The target was a HicB family protein from Peptoniphilus.

Target sequence: MKLLKYKNLSGSYTFDSRDNVYIGKILGIEGFFSFFGDTEEEAIQDFREACKCYLEYSEPSVKD

Starting minibinder sequence: SLSRRQQLLIAVAMRDAEDHIPDMSEEVQNIVRSLYDRVENGEISLDQMVELVKELQREHPDEIRANPEVVLMLYVFISRMRALQ

In silico complex, binder last:
Amino acid sequence: MKLLKYKNLSGSYTFDSRDNVYIGKILGIEGFFSFFGDTEEEAIQDFREACKCYLEYSEPSVKD
Amino acid sequence: SLSRRQQLLIAVAMRDAEDHIPDMSEEVQNIVRSLYDRVENGEISLDQMVELVKELQREHPDEIRANPEVVLMLYVFISRMRALQ
């Protein structure tokens, strides 16, 4: 298992041989927010995009 | 028509939803499943999905308050689908 970091978020991923894709999820948050890619590099980029989306919709202005 | 990556995103999102929504009422679970299905089969656009998510919140406010991450997952899904166009 490899850990990814984006700001205060972590993610882990693995290879899914059934769909032939790297699939992972953002860790330590409420809900399930997956990311994926056809290559490891694409999955890492998708992790960053998923984190950006999550932070945009989840963080209130109070948190600054 | 949906791209291959959009089709995969829908499949992953539906799998994630099934792991999270079982604590909600059967009616809300069916609405969430229907949203993903209708986008997948082209019955609704992403703009229409946004409006239906707003309707879900208006019609089931107590469940959404108790499970706020469900709406967050839906909006994140819509944003990611748009990015893959």
């Amino acid at each position: 298992m490899k850990l990814l970091k984006y700001k205060n978020l972590s993610g882990s991923y693995t290879f899914d041989s059934r769909d032939n894709v790297y699939i992972g999820k953002i860790l330590g948050i409420e809900g399930f927010f997956s990311f994926f890619g056809d290559t490891e590099e694409e999955a890492i980029q998708d992790f960053r995009e998923a984190c950006k989306c999550y932070l945009e919709y989840s963080e209130p202005s109070v948190k600054d | 028509s949906l791209s291959r990556r959009q089709q995969l995103l829908i499949a992953v999102a539906m799998r994630d939803a099934e792991d999270h929504i079982p604590d909600m009422s059967e009616e809300v679970q069916n609405i969430v499943r229907s949203l993903y299905d209708r986008v997948e089969n082209g019955e609704i656009s992403l703009d229409q999905m946004v409006e239906l998510v707003k309707e879900l919140q208006r019609e089931h406010p107590d469940e959404i308050r108790a499970n706020p991450e469900v709406v967050l997952m839906l909006y994140v899904f819509i944003s990611r689908m748009r990015a893959l166009q």

All structures and binding outcomes described here were computed rather than measured.

## Design 1: L56->T

Under L56->T, the interface with the target was predicted to become neither stronger nor weaker. Position 56 lay in helix 3 of the binder, where neither leucine nor the smaller, polar threonine made lasting contact with the target. The starting sequence remained the current lead.

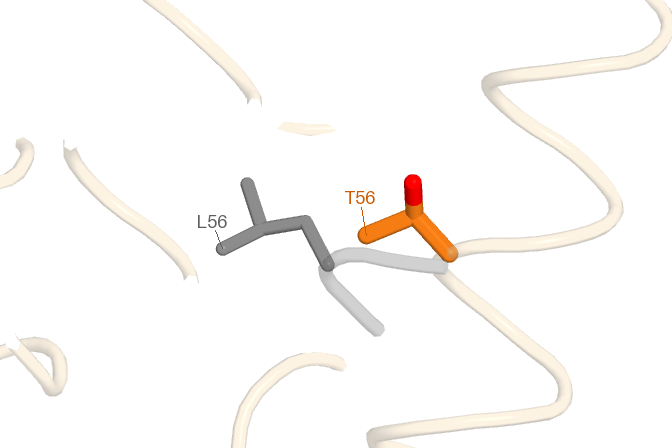
L56->T, with the old side chain gray and the new one orange; target residues, blue in the close-ups, are too distant to appear here. The close-ups each come from a single predicted structure, whose polar contacts are dashed; the text follows the consensus of the predictions, so the two can differ.

## Design 2: L9->S

With L9->S, the binder was expected to bind about as strongly as the current lead. L9, in helix 1, rested against target F36, and serine still touched that ring, which may explain why the loss of hydrophobic bulk was tolerated. The change was not kept.

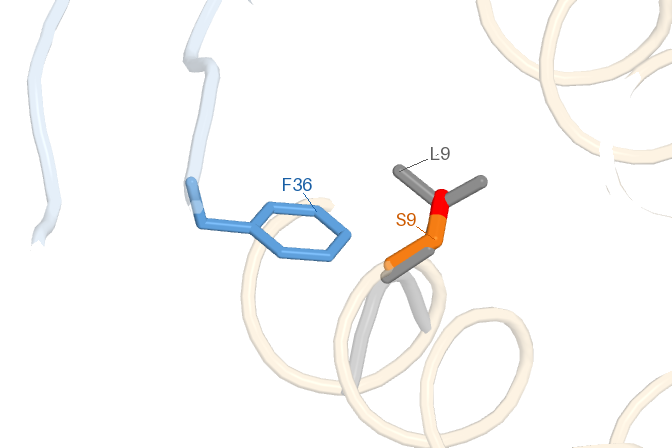
L9->S beside target F36.

## Design 3: D16->E/R80->V

In this binder, D16->E/R80->V greatly reduced predicted binding. In the current lead, D16 in helix 1 lay against target F32 and hydrogen-bonded to S34. R80 in helix 5 bonded to the target's S34 backbone, formed a salt bridge with D46 and touched A50. The variant could not be placed reliably on the target, so its contacts were unknown. Valine cannot supply arginine's polar interactions, but its effect could not be separated from that of lengthening D16.

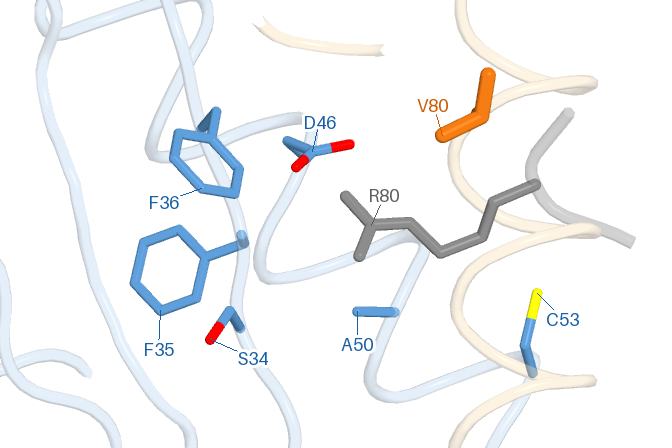
R80->V with target S34, F35, F36, D46, A50 and C53.

## Design 4: E69->V

The change E69->V was classed as strongly enhancing predicted affinity. E69, in helix 5, had held a negative charge close to E30 in a target loop. Valine instead rested against E30, probably relieving the repulsion while offering a small nonpolar surface. In helix 1, binder V12 also gained contact with target S34, and binder D16 gained a hydrogen bond to the S34 backbone. This design became the current lead.

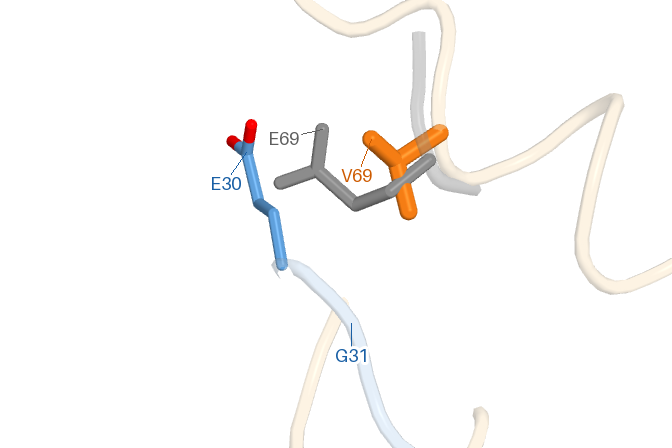
E69->V near target E30 and G31.

## Design 5: H20->E

Introduced into the current lead, H20->E produced a gain in modelled binding. Histidine and glutamate at this helix 1 position both lay against target F32, so the contacts did not explain the improvement. The change was carried forward alongside V69.

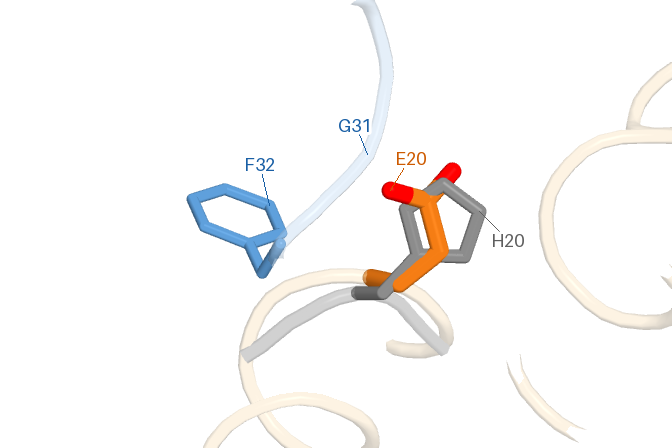
H20->E next to target G31 and F32.

## Design 6: D16->E/L72->Q

The D16->E/L72->Q variant showed far poorer predicted binding. E16 still touched target F32 but lacked aspartate's hydrogen bonds to S34. In helix 5, Q72 kept leucine's contacts with target F33, Y54, Y57 and S58, adding hydrogen bonds to the Y54 and Y57 backbone. Binder L8 reached target V21, while binder R5, V12 and S79 lost contact with target D46, S34 and C53, respectively. The longer acid may have fitted S34 poorly, or the polar amide may have been ill suited to aromatic surroundings; neither change was tested alone.

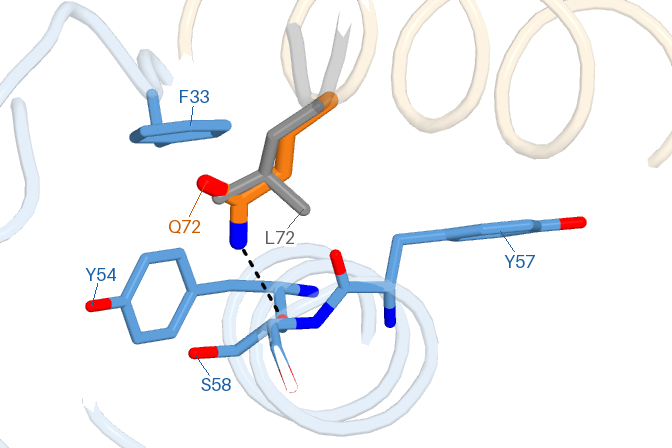
L72->Q among target F33, Y54, Y57 and S58.

## Design 7: R5->M

Under R5->M, the interface was predicted to become much weaker. In the current lead, R5 in helix 1 formed salt bridges with E42 and D46 on a target helix. Methionine, long but uncharged, lost these and settled against target F36. The nonpolar contact apparently could not replace charge pairing with this acidic patch.

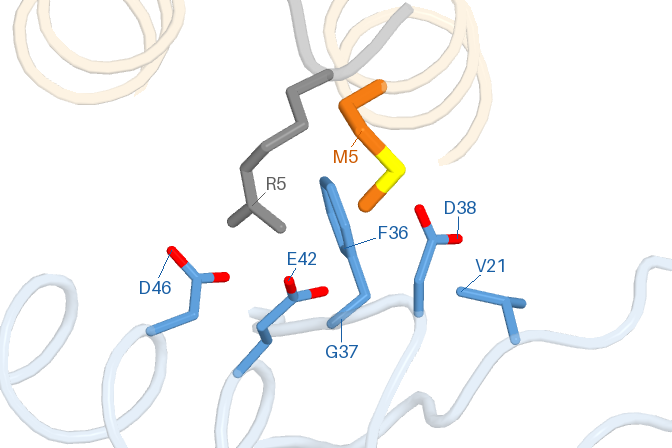
R5->M with target V21, F36, G37, D38, E42 and D46.

## Design 8: R4->L/V12->R

Once changed by R4->L/V12->R, the binder was expected to bind far less strongly. Both positions lay in helix 1. Leucine gave up the salt bridge between R4 and target D38 and found no stable partner, while R12 retained valine's contact with target S34 and extended to I23. Binder M73 gained contact with target G31, but binder R5, D16 and S79 lost their links to target D46, the S34 backbone and C53, respectively. Lost charge pairing, crowding at position 12, or both could have been responsible.

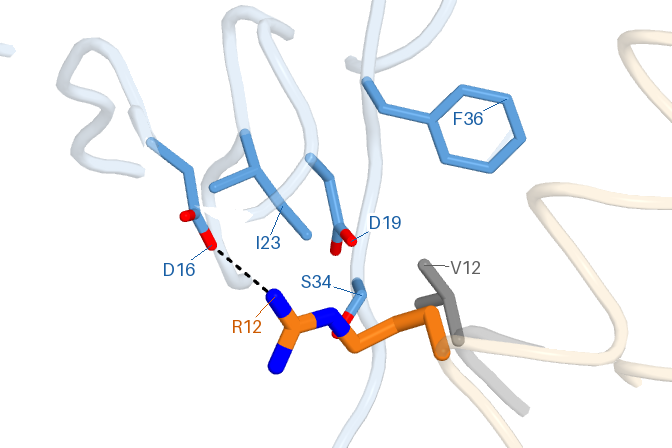
V12->R with the target's D16, D19, I23, S34 and F36.

## Design 9: M73->F/S79->Y

The pair M73->F/S79->Y sharply reduced computed binding. In helix 5 of the current lead, M73 lay against target F32 and F33, and S79 against target C53 and Y57. No dependable arrangement of the new complex emerged. Aromatic rings may have been too bulky for sites that had held a flexible methionine and a small serine, although the loss could not be assigned to either change.

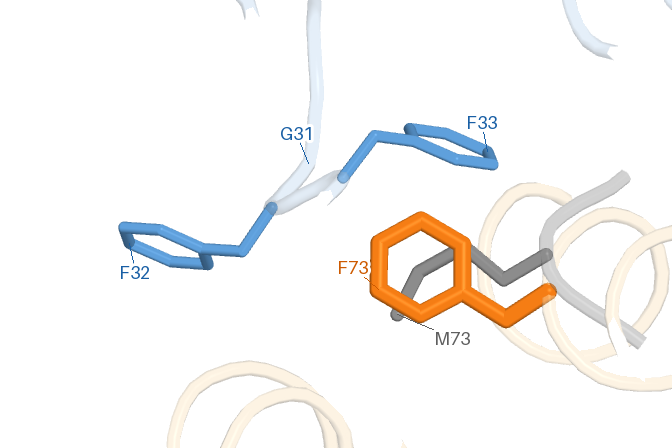
M73->F beside target G31, F32 and F33.

## Design 10: D19->Q/S79->A

The combination D19->Q/S79->A was classed as affinity-enhancing in the predictions. Q19, in helix 1, preserved aspartate's contact with target F32. A79, in helix 5, stayed against target C53 but no longer touched Y57. Removing a charge beside an aromatic ring and a hydroxyl beside cysteine could each have suited these largely nonpolar surfaces, though their contributions were not separated. Both changes joined E20 and V69 in the current lead.

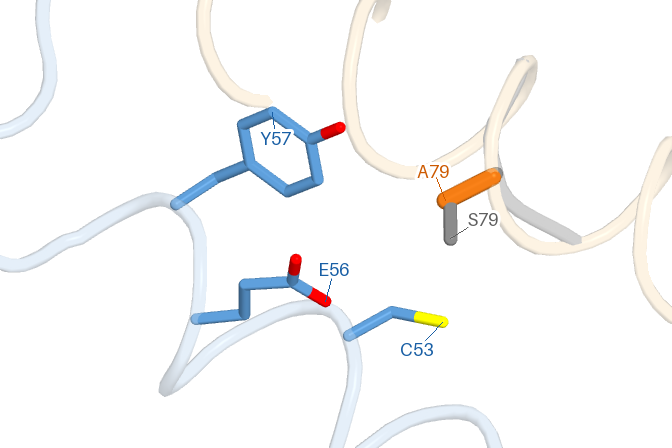
S79->A near target C53, E56 and Y57.

## Design 11: D16->W

Placed in the current lead, D16->W produced a large loss in predicted binding. Tryptophan maintained contact with target F32 but not the hydrogen bonds to S34 and its backbone. Nearby, binder R5 exchanged its salt bridge with target E42 for a bond to the F36 backbone, binder V12 shifted from target S34 to F32, and binder Q19 left F32. Binder V76 gained contact with target Y57. A large ring seemed a poor substitute for aspartate's short polar link.

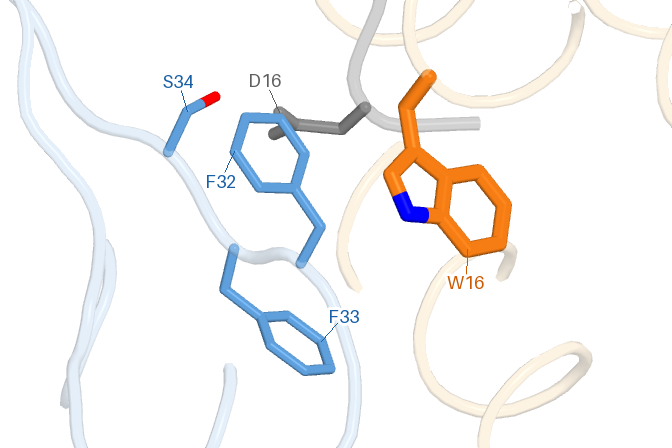
D16->W with target F32, F33 and S34.

## Design 12: D16->I

The D16->I variant showed much poorer modelled binding. Isoleucine touched target F32, but its side chain could not hydrogen-bond to S34. Binder V12, Q19 and V69 lost contact with target S34, F32 and G31, respectively. Binder V76 and A79 reached target Y57, and binder R15 approached the similarly charged target R18. Since glutamate, tryptophan and isoleucine all kept F32 while losing S34, the hydrogen bonds were the likely source of aspartate's advantage.

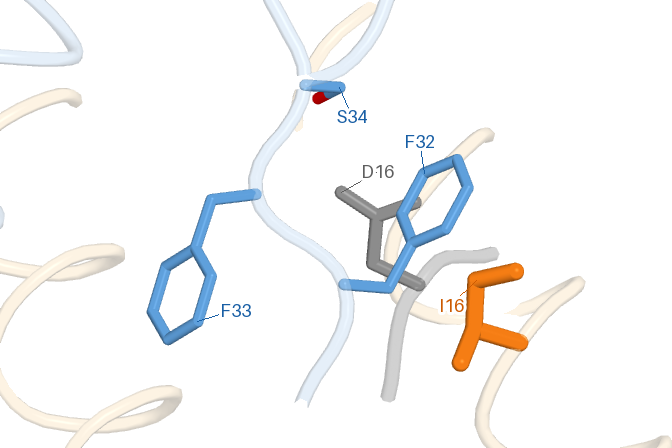
D16->I with target F32, F33 and S34.

## Design 13: R5->N/V76->L

Under R5->N/V76->L, the computed interface became far weaker. The short, neutral asparagine lay against target F36 without arginine's salt bridges to E42 and D46. In helix 5, L76 added target Y54 to valine's contacts with F33 and C53. Binder R15 gained a hydrogen bond to target S34, while binder E20, V69 and A79 parted from target F32, G31 and C53, respectively. The result of R5->M suggested that losing arginine could have sufficed, leaving the effect of L76 uncertain.

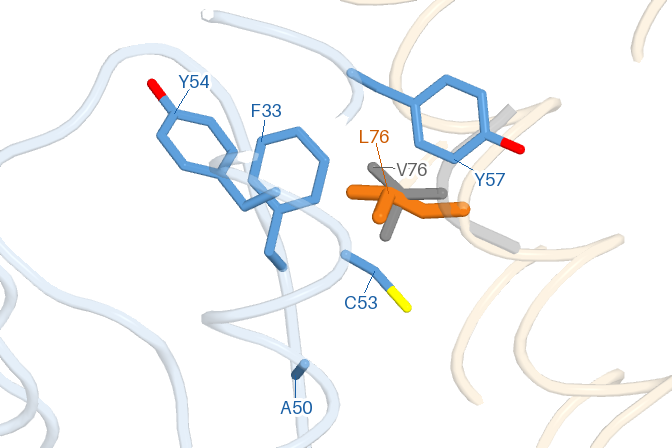
V76->L among target F33, A50, C53, Y54 and Y57.

## Design 14: V69->F/M73->R

With V69->F/M73->R, the binder was expected to hold the target much less strongly. V69 had touched target E30, G31 and F33, whereas phenylalanine reached only E30. R73 kept methionine's contacts with target F32 and F33 and bonded to the F32 backbone, but lost G31. Binder E20 also left target F32, although binder R5 gained a bond to the target's F36 backbone and binder V76 reached Y57. The target loop may have accommodated the extra bulk or the charge poorly, but the two changes were not tested separately.

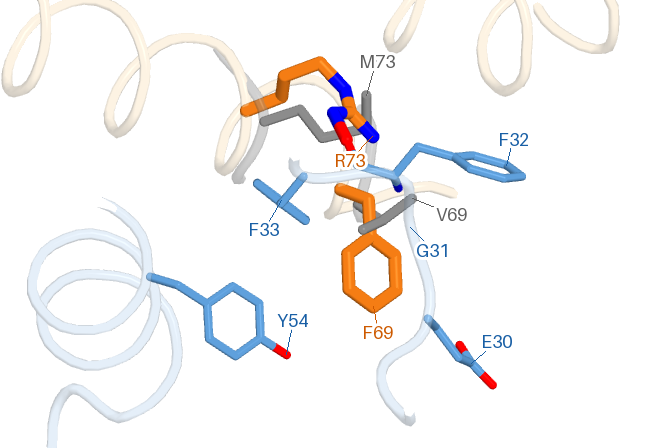
V69->F/M73->R with target E30, G31, F32, F33 and Y54.

## Design 15: L9->V

In this binder, L9->V reduced predicted binding. Valine still touched target F36, but binder R5 lost its salt bridge with target E42, instead lying against F36 and bonding to its backbone. Smaller size alone was an unlikely cause, since serine had been tolerated in the starting sequence. Valine branches close to the backbone, which may have disturbed helix 1 and the placement of R5.

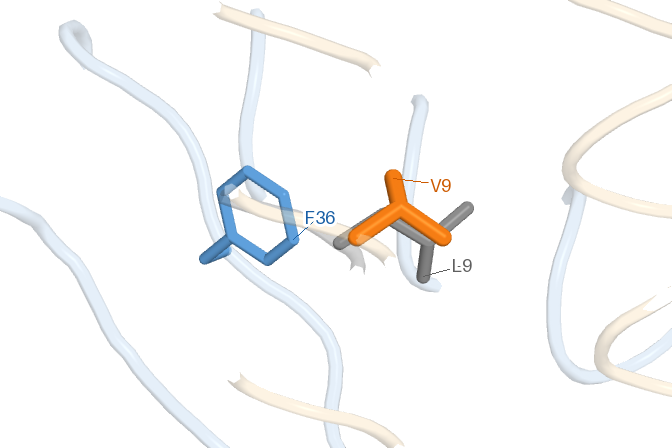
L9->V beside target F36.

## Design 16: M73->L

The change M73->L was predicted to be affinity-reducing. Methionine had spanned target G31, F32 and F33, whereas leucine touched only F33. Binder V12 and V69 also lost contact with target S34 and G31, respectively. As both side chains are hydrophobic, the difference probably lay in the reach and flexibility of unbranched methionine.

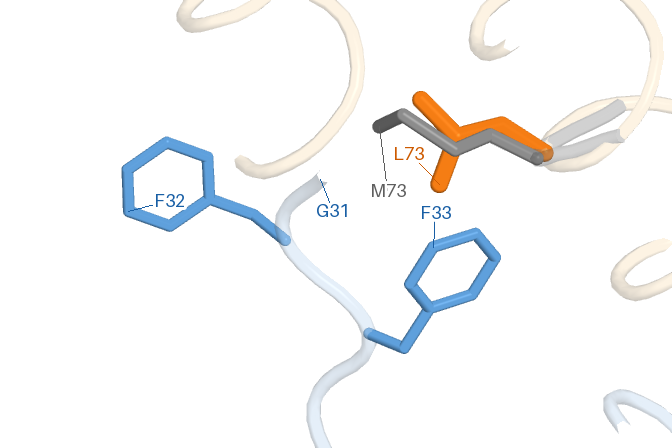
M73->L next to target G31, F32 and F33.

## Design 17: E20->L

Introduced into the current lead, E20->L produced essentially no net change in predicted binding. Leucine rested against target F32 as glutamate had, although binder V69 lost contact with target G31 and F33. A negative charge at position 20 therefore appeared unnecessary, despite the earlier benefit of H20->E. The change was not kept.

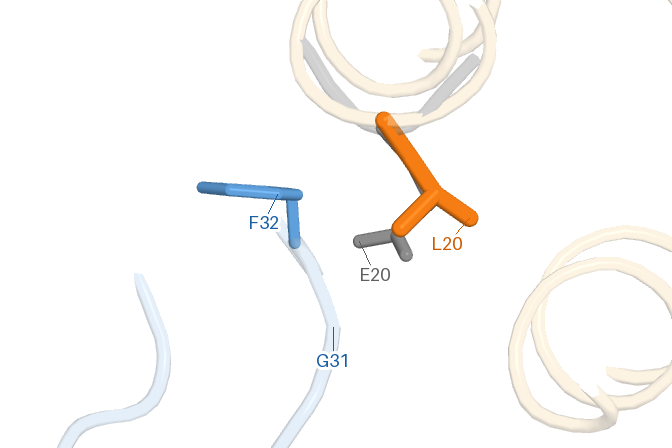
E20->L near target G31 and F32.

## The final design and the target's preferences

Design 10, carrying D19->Q/H20->E/E69->V/S79->A, was the best overall. It was predicted to bind far better than the starting sequence, and its interface was modelled with confidence.

Final sequence: SLSRRQQLLIAVAMRDAEQEIPDMSEEVQNIVRSLYDRVENGEISLDQMVELVKELQREHPDEIRANPVVVLMLYVFIARMRALQ

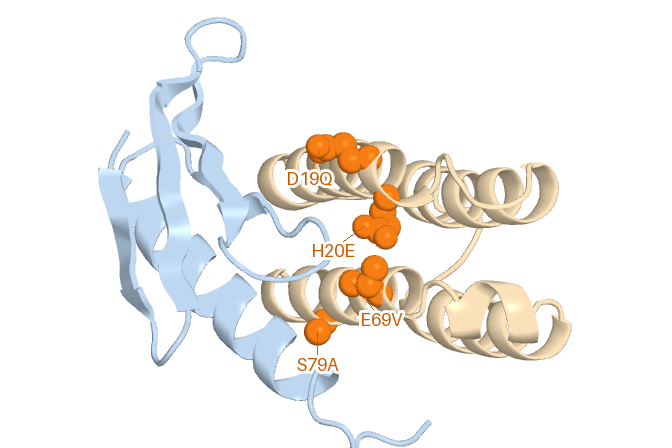
The whole final complex, with the target pale blue, the binder pale orange and the side chains that differ from the start as orange spheres.

The predictions favored a binder that combined specific polar links with closely fitting nonpolar side chains on helices 1 and 5. In helix 1, the clearest preferences were for arginine at position 5, paired with target E42 and D46, and aspartate at position 16, hydrogen-bonded to target S34. Binder R4 paired with target D38, while binder L8, L9 and V12 covered target F36. Beside target F32, glutamine was retained at position 19, and glutamate or leucine served about equally at position 20.

In helix 5, the predictions favored a compact, uncharged valine at position 69 and a flexible methionine at position 73, both against the target loop from E30 to F33. Binder L72, Y75, V76 and A79 presented a largely hydrophobic face to target F33, C53, Y54 and Y57, and binder A83 touched target E49. Binder R80 linked target D46 with the S34 backbone. Support for the residues at positions 4, 12, 19, 72, 76, 79 and 80 came only from paired changes, and positions 8, 75 and 83 were never varied.

The predictions disfavored an acid facing target E30, removal of the positive charge at binder position 5, replacement of binder D16, valine at position 9 and leucine at position 73. More tentatively, they argued against bulky residues at binder positions 12, 69, 73 and 79 and a polar one at position 72.